Designing a nanobody against Pseudomonas Tsi6

The target is a Tsi6 domain-containing protein from Pseudomonas. Its site combines a loop and neighbouring helices, with hydrophobic, polar and charged side chains.

Target sequence: MKPTTPLGYVQKAIDITAQRNKACPAYPIYGMLLNQLDYVKAVFEGREQDKSKLHQLSIGAIASKDFEENDPELARALKDAYYVAIQSARGLKVQLPD

Starting nanobody: QVQLQESGGGLVQPGGSLRLSCAASGSISSLLAMGWYRQDPGKGRELVALISRSDRIFYAGSVKGRFTISRDNAKNTVYLEMSSLKPEDTAVYYCNALKAITNFGYDKFWGQGTQVTVSS

The two are predicted to dock like this:
């Protein structure tokens, strides 16, 4: 249900996006989202040392532009993942969404 | 900038066929996918068919088995072959293109639409 960690929010967004991608593999935006989310996951898991791309994430903007009306579940998950990711990028103590 | 020019719409009897074409021009080297949406008056646009740069194809359930999407890369043109047309297929059909613009960004482009009417 509701994640209790920053990584949990990232994983939730991955799971929902992957589900959408499986249903429509021809829609390339899902793959673009998964690439960004996999990068965020790797950063949070310590597998990726270069955090500079956290400042270049477009997952929040994509959520608002393309999914807010037609896929609110995906849009919310992407915004939450962006929220935790951008706080980490800024060196903040990460607060959870809500 | 991407320009999309649709053609091939028209009036056809039930059970008939039409072929829609969409020619893309402009800055097209980074197109990720092209496809077709349709729209009834007062409703949102419905995805009908999509073909990705890597030739992955999607069809809406309501058209699967009756419509075929294809691409001619030499002409930068996508086709929608519509057969066994039903009155429910009546709509304005819009060509759509998705273009990569940055490492993490994209734009959507739309044609002006072509009317397909399936009626006795």
């Amino acid at each position: 249900m509701k994640p209790t960690t920053p990584l949990g929010y990232v994983q939730k967004a991955i799971d929902i996006t992957a589900q959408r991608n499986k249903a429509c593999p021809a829609y390339p935006i899902y793959g673009m989202l998964l690439n960004q989310l996999d990068y965020v996951k790797a950063v949070f898991e310590g597998r990726e040392q270069d955090k500079s791309k956290l400042h270049q994430l477009s997952i929040g903007a994509i959520a608002s532009k393309d999914f807010e009306e037609n896929d609110p579940e995906l849009a919310r998950a992407l915004k939450d993942a962006y929220y935790v990711a951008i706080q980490s990028a800024r060196g903040l103590k990460v607060q959870l969404p809500d | 900038q991407v320009q999309l020019q649709e053609s091939g719409g028209g009036l056809v009897q039930p059970g008939g066929s039409l072929r829609l074409s969409c020619a893309a021009s402009g800055s097209i080297s980074s197109l990720l996918a092209m496809g077709w949406y349709r729209q009834d008056p007062g409703k949102g646009r419905e995805l009908v068919a999509l073909i990705s740069r890597s030739d992955r194809i999607f069809y809406a359930g309501s058209v699967k088995g009756r419509f075929t999407i294809s691409r001619d890369n030499a002409k930068n043109t996508v086709y929608l072959e519509m057969s066994s047309l039903k009155p429910e297929d009546t709509a304005v059909y819009y060509c759509n293109a998705l273009k990569a613009i940055t490492n993490f960004g994209y734009d959507k482009f739309w044609g002006q639409g072509t009317q397909v009417t399936v009626s006795s």

Numbering runs sequentially along each chain, without an antibody scheme. All structures and binding effects here are computed, not measured. Each variant is built on the best design so far and compared with it.

Does the Phe104Tyr+Tyr106Arg variant bind less well than the starting design? Prediction: yes, less well. In the binder's CDR3, Phe104 originally rests against target Gln36, Gln56 and Leu57, while Tyr106 covers target Ile29, Met32 and Ile62 and hydrogen-bonds to Asp66. Arginine may suit that hydrophobic patch poorly, but the variant has no reliable pose and the edits cannot be separated.

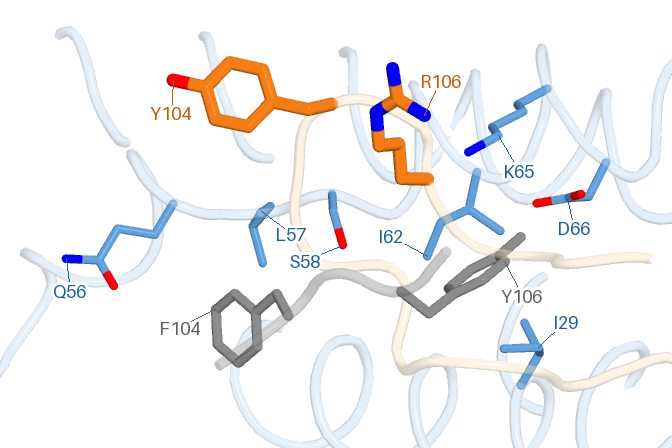
Phe104Tyr+Tyr106Arg overlaid on the earlier pose, with old side chains gray, new ones orange, and target residues, including Ile29, Leu57 and Asp66, blue. In every panel, a dashed line is a polar contact in that particular model; the description keeps to bonds found in a majority of the models.

Does Phe104Trp cost us anything? Prediction: no, it gains binding. Tryptophan keeps phenylalanine's contacts, including backbone hydrogen bonds to target Gln36 and Ser58, and also reaches target Tyr39 and Lys53. The larger ring probably buries more surface. We keep it.

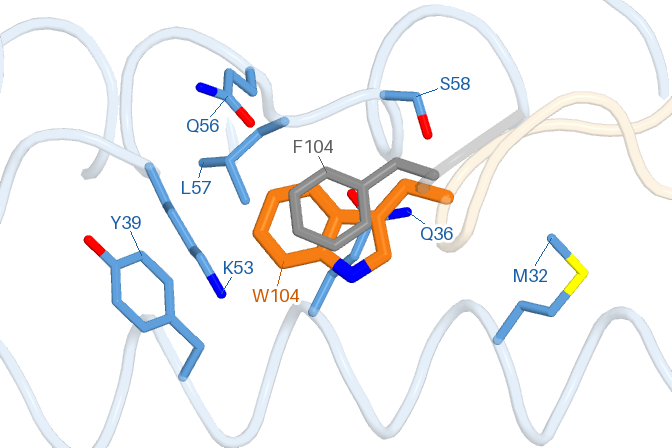
Phe104Trp with target Gln36, Tyr39, Lys53 and Leu57.

What does Phe58Ser do to affinity? Prediction: it raises it. This CDR2 residue still touches target Cys24 and now hydrogen-bonds to the backbone of target Ala26. That bond plausibly explains the gain, although binder Trp104 loses its backbone bond to target Gln36. Serine stays.

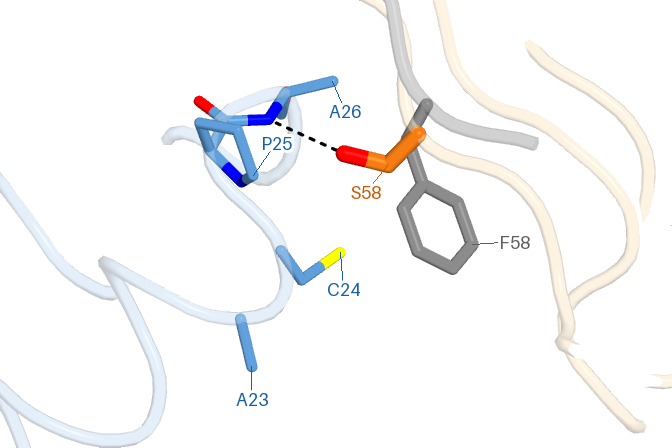
Phe58Ser with target Cys24, Pro25 and Ala26.

After Trp104Asn+Tyr106Met, does binding go down? Prediction: yes, steeply. No dependable pose emerges. Both CDR3 rings are gone, so their broad packing and the tyrosine's bond to target Asp66 are likely casualties, in unknown proportions.

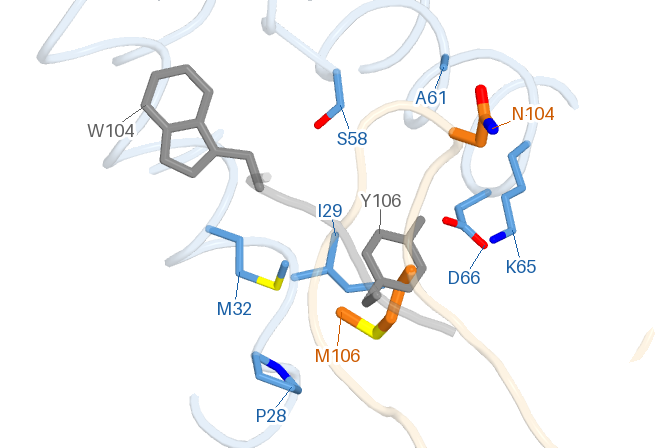
Trp104Asn+Tyr106Met overlaid on the earlier pose, with target Ile29, Met32, Ser58 and Asp66.

Say we engineer in Leu50Phe: gain, loss or no real change? Prediction: a large loss. Leucine in CDR2 lies against target Ala26 and Tyr27. Phenylalanine keeps only Tyr27, while binder Leu47 picks up target Cys24 and Tyr27. The rigid ring may force the loop to sit differently.

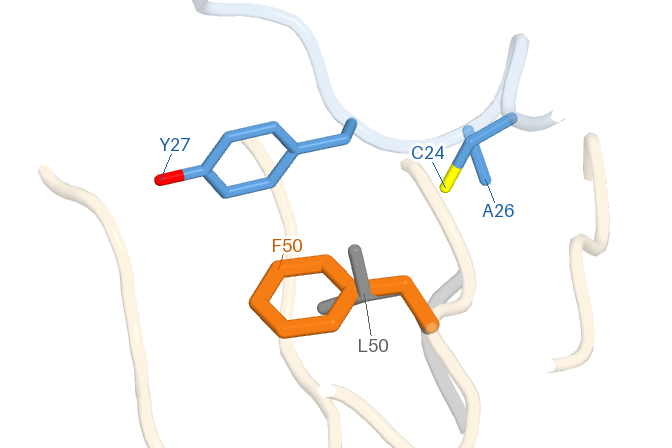
Leu50Phe with target Cys24, Ala26 and Tyr27.

Does Leu50Met compromise binding? Prediction: no, binding is about the same. Flexible, hydrophobic and close to leucine in size, methionine preserves the contacts with target Ala26 and Tyr27. With no clear gain, leucine stays.

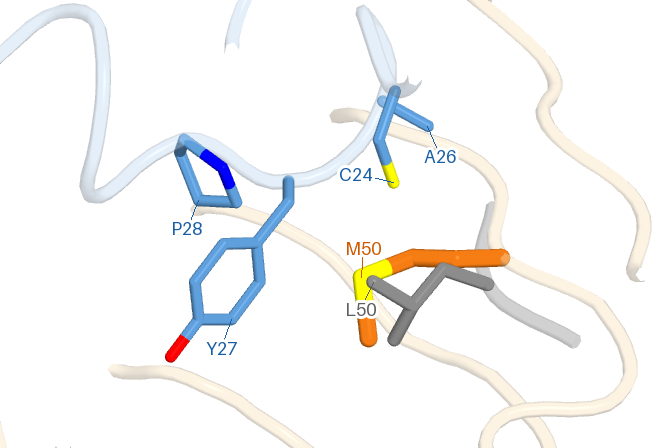
Leu50Met with target Ala26, Tyr27 and Pro28.

Does the Ser58Ala+Tyr106Glu variant bind less well than the best design so far? Prediction: yes, much less well. Its placement is uncertain. Alanine lacks the hydroxyl to bond with target Ala26, and glutamate would bring negative charge near target Asp66. Either could hurt.

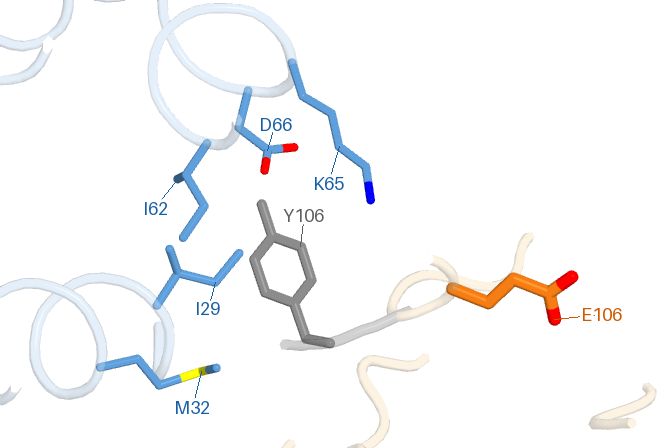
Tyr106Glu overlaid on the earlier pose, with target Ile29, Met32, Ile62 and Asp66.

Is there a cost to Ile51Arg+Tyr106Asn? Prediction: yes, a heavy loss of binding. No trustworthy pose results. Binder Ile51 only grazes target Ala26, but a charge there could disturb the nanobody's fold. Asparagine, meanwhile, seems too small and polar to replace tyrosine's packing. Neither explanation is isolated.

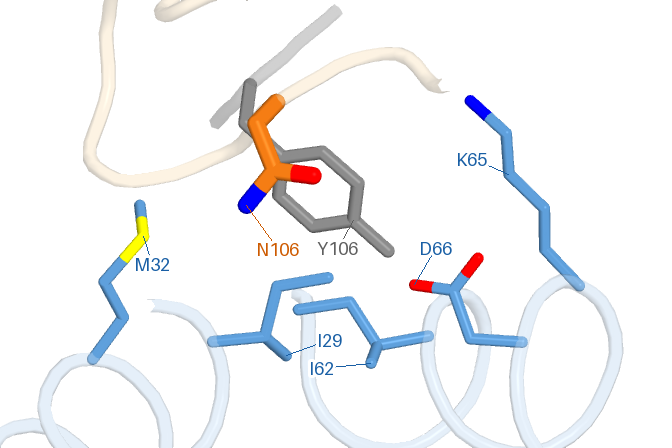
Tyr106Asn with target Ile29, Met32, Ile62 and Asp66.

What does Ala33Trp do to affinity? Prediction: it lowers it sharply. The CDR1 alanine sits against target Pro28, and with tryptophan the complex cannot be modelled confidently. There is probably no room for so much bulk.

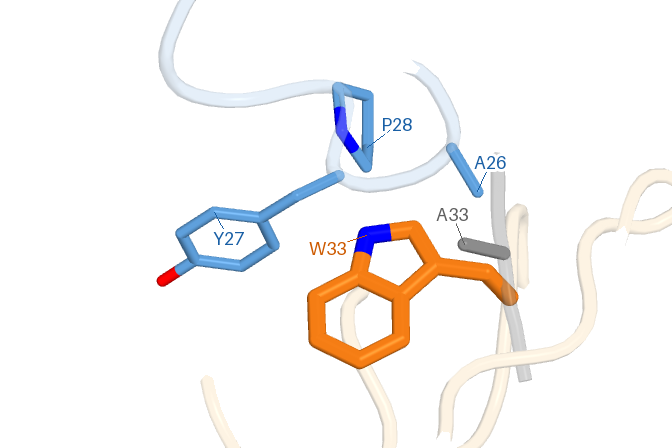
Ala33Trp with target Ala26, Tyr27 and Pro28.

Does binding drop after Tyr106Gly? Prediction: yes, it goes down. Glycine makes backbone hydrogen bonds to target Lys65 and Asp66, and binder Ile101 takes up target Pro28, Ile29 and Met32. But the tyrosine's packing vanishes, binder Ala33 leaves target Pro28, and binder Trp104 leaves target Gln36 and Tyr39. This single edit suggests that the ring helps seat the wider interface.

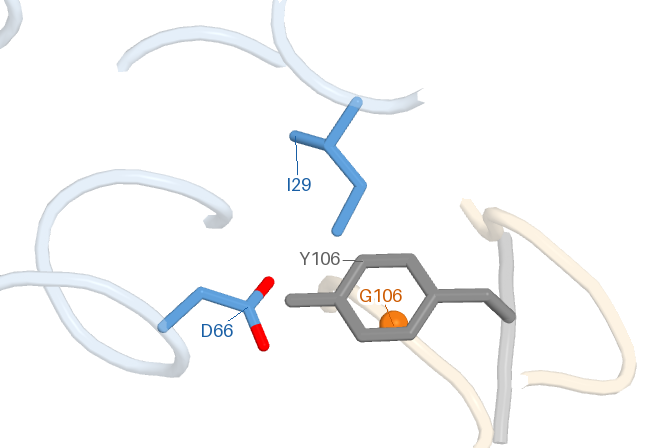
Tyr106Gly with target Ile29 and Asp66, the earlier binder overlaid on the new pose.

Suppose we introduce Ala33Leu+Ile57Leu: gain, loss or no real change? Prediction: a large loss. Binder Leu33 touches target Tyr27 as well as Pro28, while binder residue 57, in CDR2, remains peripheral, brushing target Pro25 as well as Ala26. Crowding at 33 would fit the tryptophan result, though the second edit may contribute.

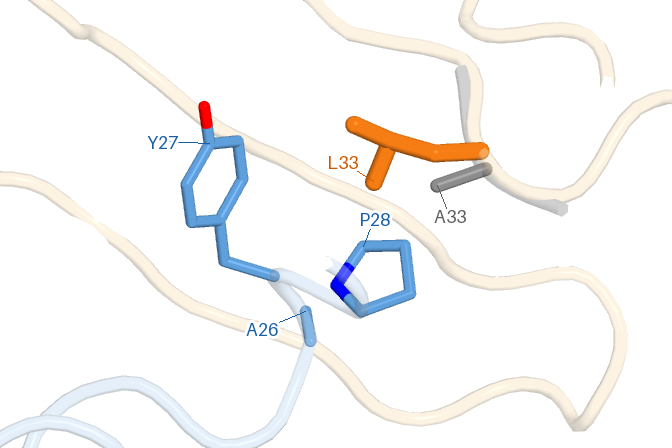
Ala33Leu with target Ala26, Tyr27 and Pro28.

Is binding compromised by Leu50Gly? Prediction: yes, it is. Glycine loses target Tyr27 and scarcely reaches Ala26, and binder Arg56 also slips off that alanine. Removing the side chain probably leaves a gap, so this position appears to need filling without overfilling.

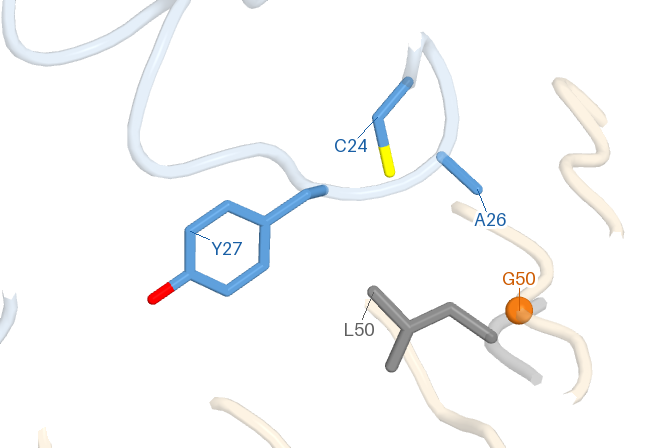
Leu50Gly with target Cys24, Ala26 and Tyr27.

Does the Asn103Glu variant bind less well than the best design so far? Prediction: no, it binds better. The CDR3 asparagine hardly meets target Gln56, whereas the longer, negatively charged glutamate forms a salt bridge with target Lys53. That pairing likely supplies the gain, and we carry it forward.

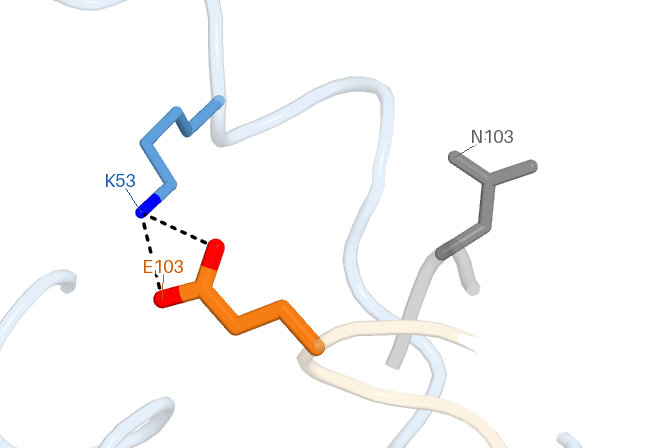
Asn103Glu with target Lys53, the earlier binder overlaid on the new pose.

Does Ser58Met cost us anything? Prediction: yes, binding weakens. Methionine keeps target Cys24 but loses the bond to the Ala26 backbone, and binder Tyr106 stops packing against target Asp66. As with phenylalanine, hydrophobic bulk seems worth less here than a small hydrogen-bond donor.

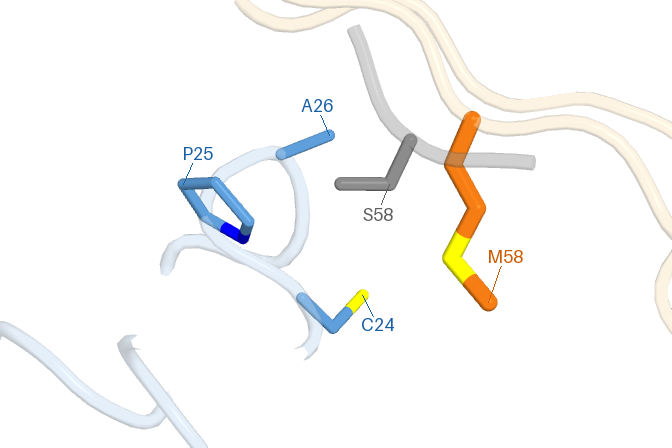
Ser58Met with target Cys24, Pro25 and Ala26.

What does Leu50Tyr+Lys108Val do to affinity? Prediction: it lowers it greatly. Tyrosine adds target Pro28 to the Ala26 and Tyr27 contacts, while valine in CDR3 gives up lysine's salt bridge to target Asp66 and finds no lasting partner. The ring, the missing charge or both could be responsible.

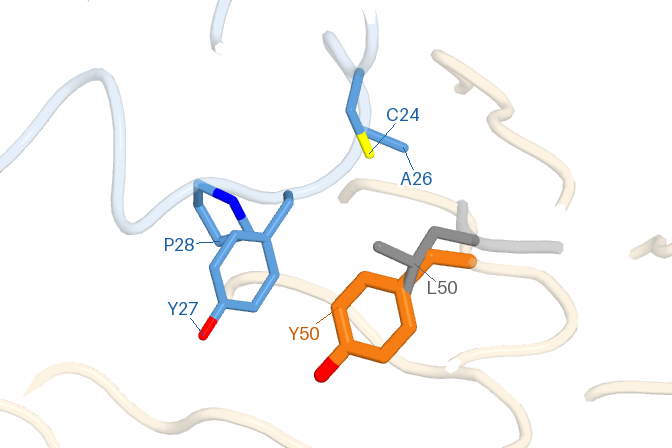
Leu50Tyr with target Ala26, Tyr27 and Pro28.

After Arg56Val+Leu98Ile, does binding go down? Prediction: no, it goes up. Valine in CDR2 keeps target Pro25 and Ala26, and isoleucine in CDR3 keeps target Tyr27, Pro28 and Ile29. Elsewhere, binder Lys108 gains packing and a hydrogen bond with target Tyr27, while binder Ser52 leaves target Ala26. The branched side chains may improve the fit, but neither can be credited alone. Both stay.

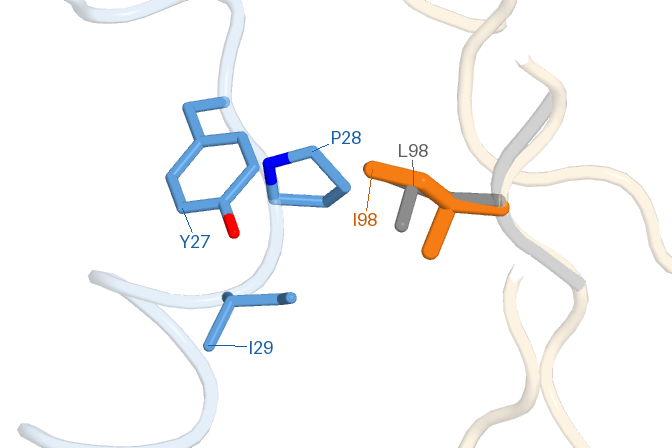
Leu98Ile with target Tyr27, Pro28 and Ile29.

The best design overall carries Arg56Val+Phe58Ser+Leu98Ile+Asn103Glu+Phe104Trp. It has a confidently modelled interface and is predicted to bind far better than the start.

Final nanobody: QVQLQESGGGLVQPGGSLRLSCAASGSISSLLAMGWYRQDPGKGRELVALISRSDVISYAGSVKGRFTISRDNAKNTVYLEMSSLKPEDTAVYYCNAIKAITEWGYDKFWGQGTQVTVSS

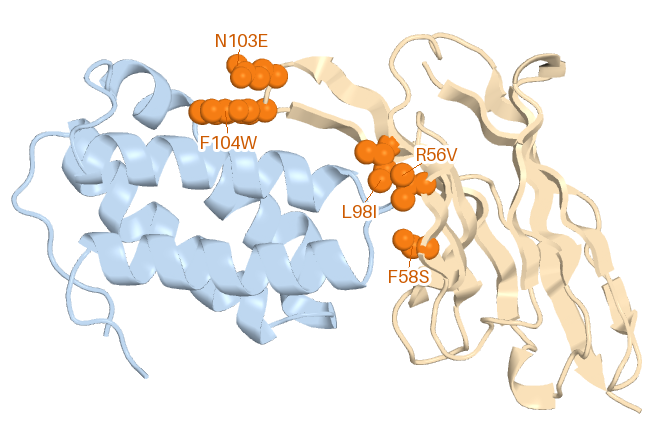
The final complex, with the target pale blue, the binder pale orange and changed side chains as orange spheres.

What, then, does this target want? Along its Cys24 to Ile29 stretch, the predictions favor a close fit: a small residue at binder 33, leucine or methionine at 50, and serine at 58 to bond with the target backbone. Valine at 56 and isoleucine at 98 are favored as a pair.

Against the helices, they favor CDR3 aromatics: tryptophan at 104, reaching target Tyr39 and Lys53, and tyrosine at 106, covering target Ile29, Met32 and Ile62 while bonding to Asp66. Complementary charges accompany these, with binder Glu103 facing target Lys53 and binder Lys108 facing target Asp66, though the latter pairing is never tested alone.

The predictions argue against bulk at binder 33, a ring or glycine at 50, large hydrophobic residues at 58, and giving up the tyrosine at 106.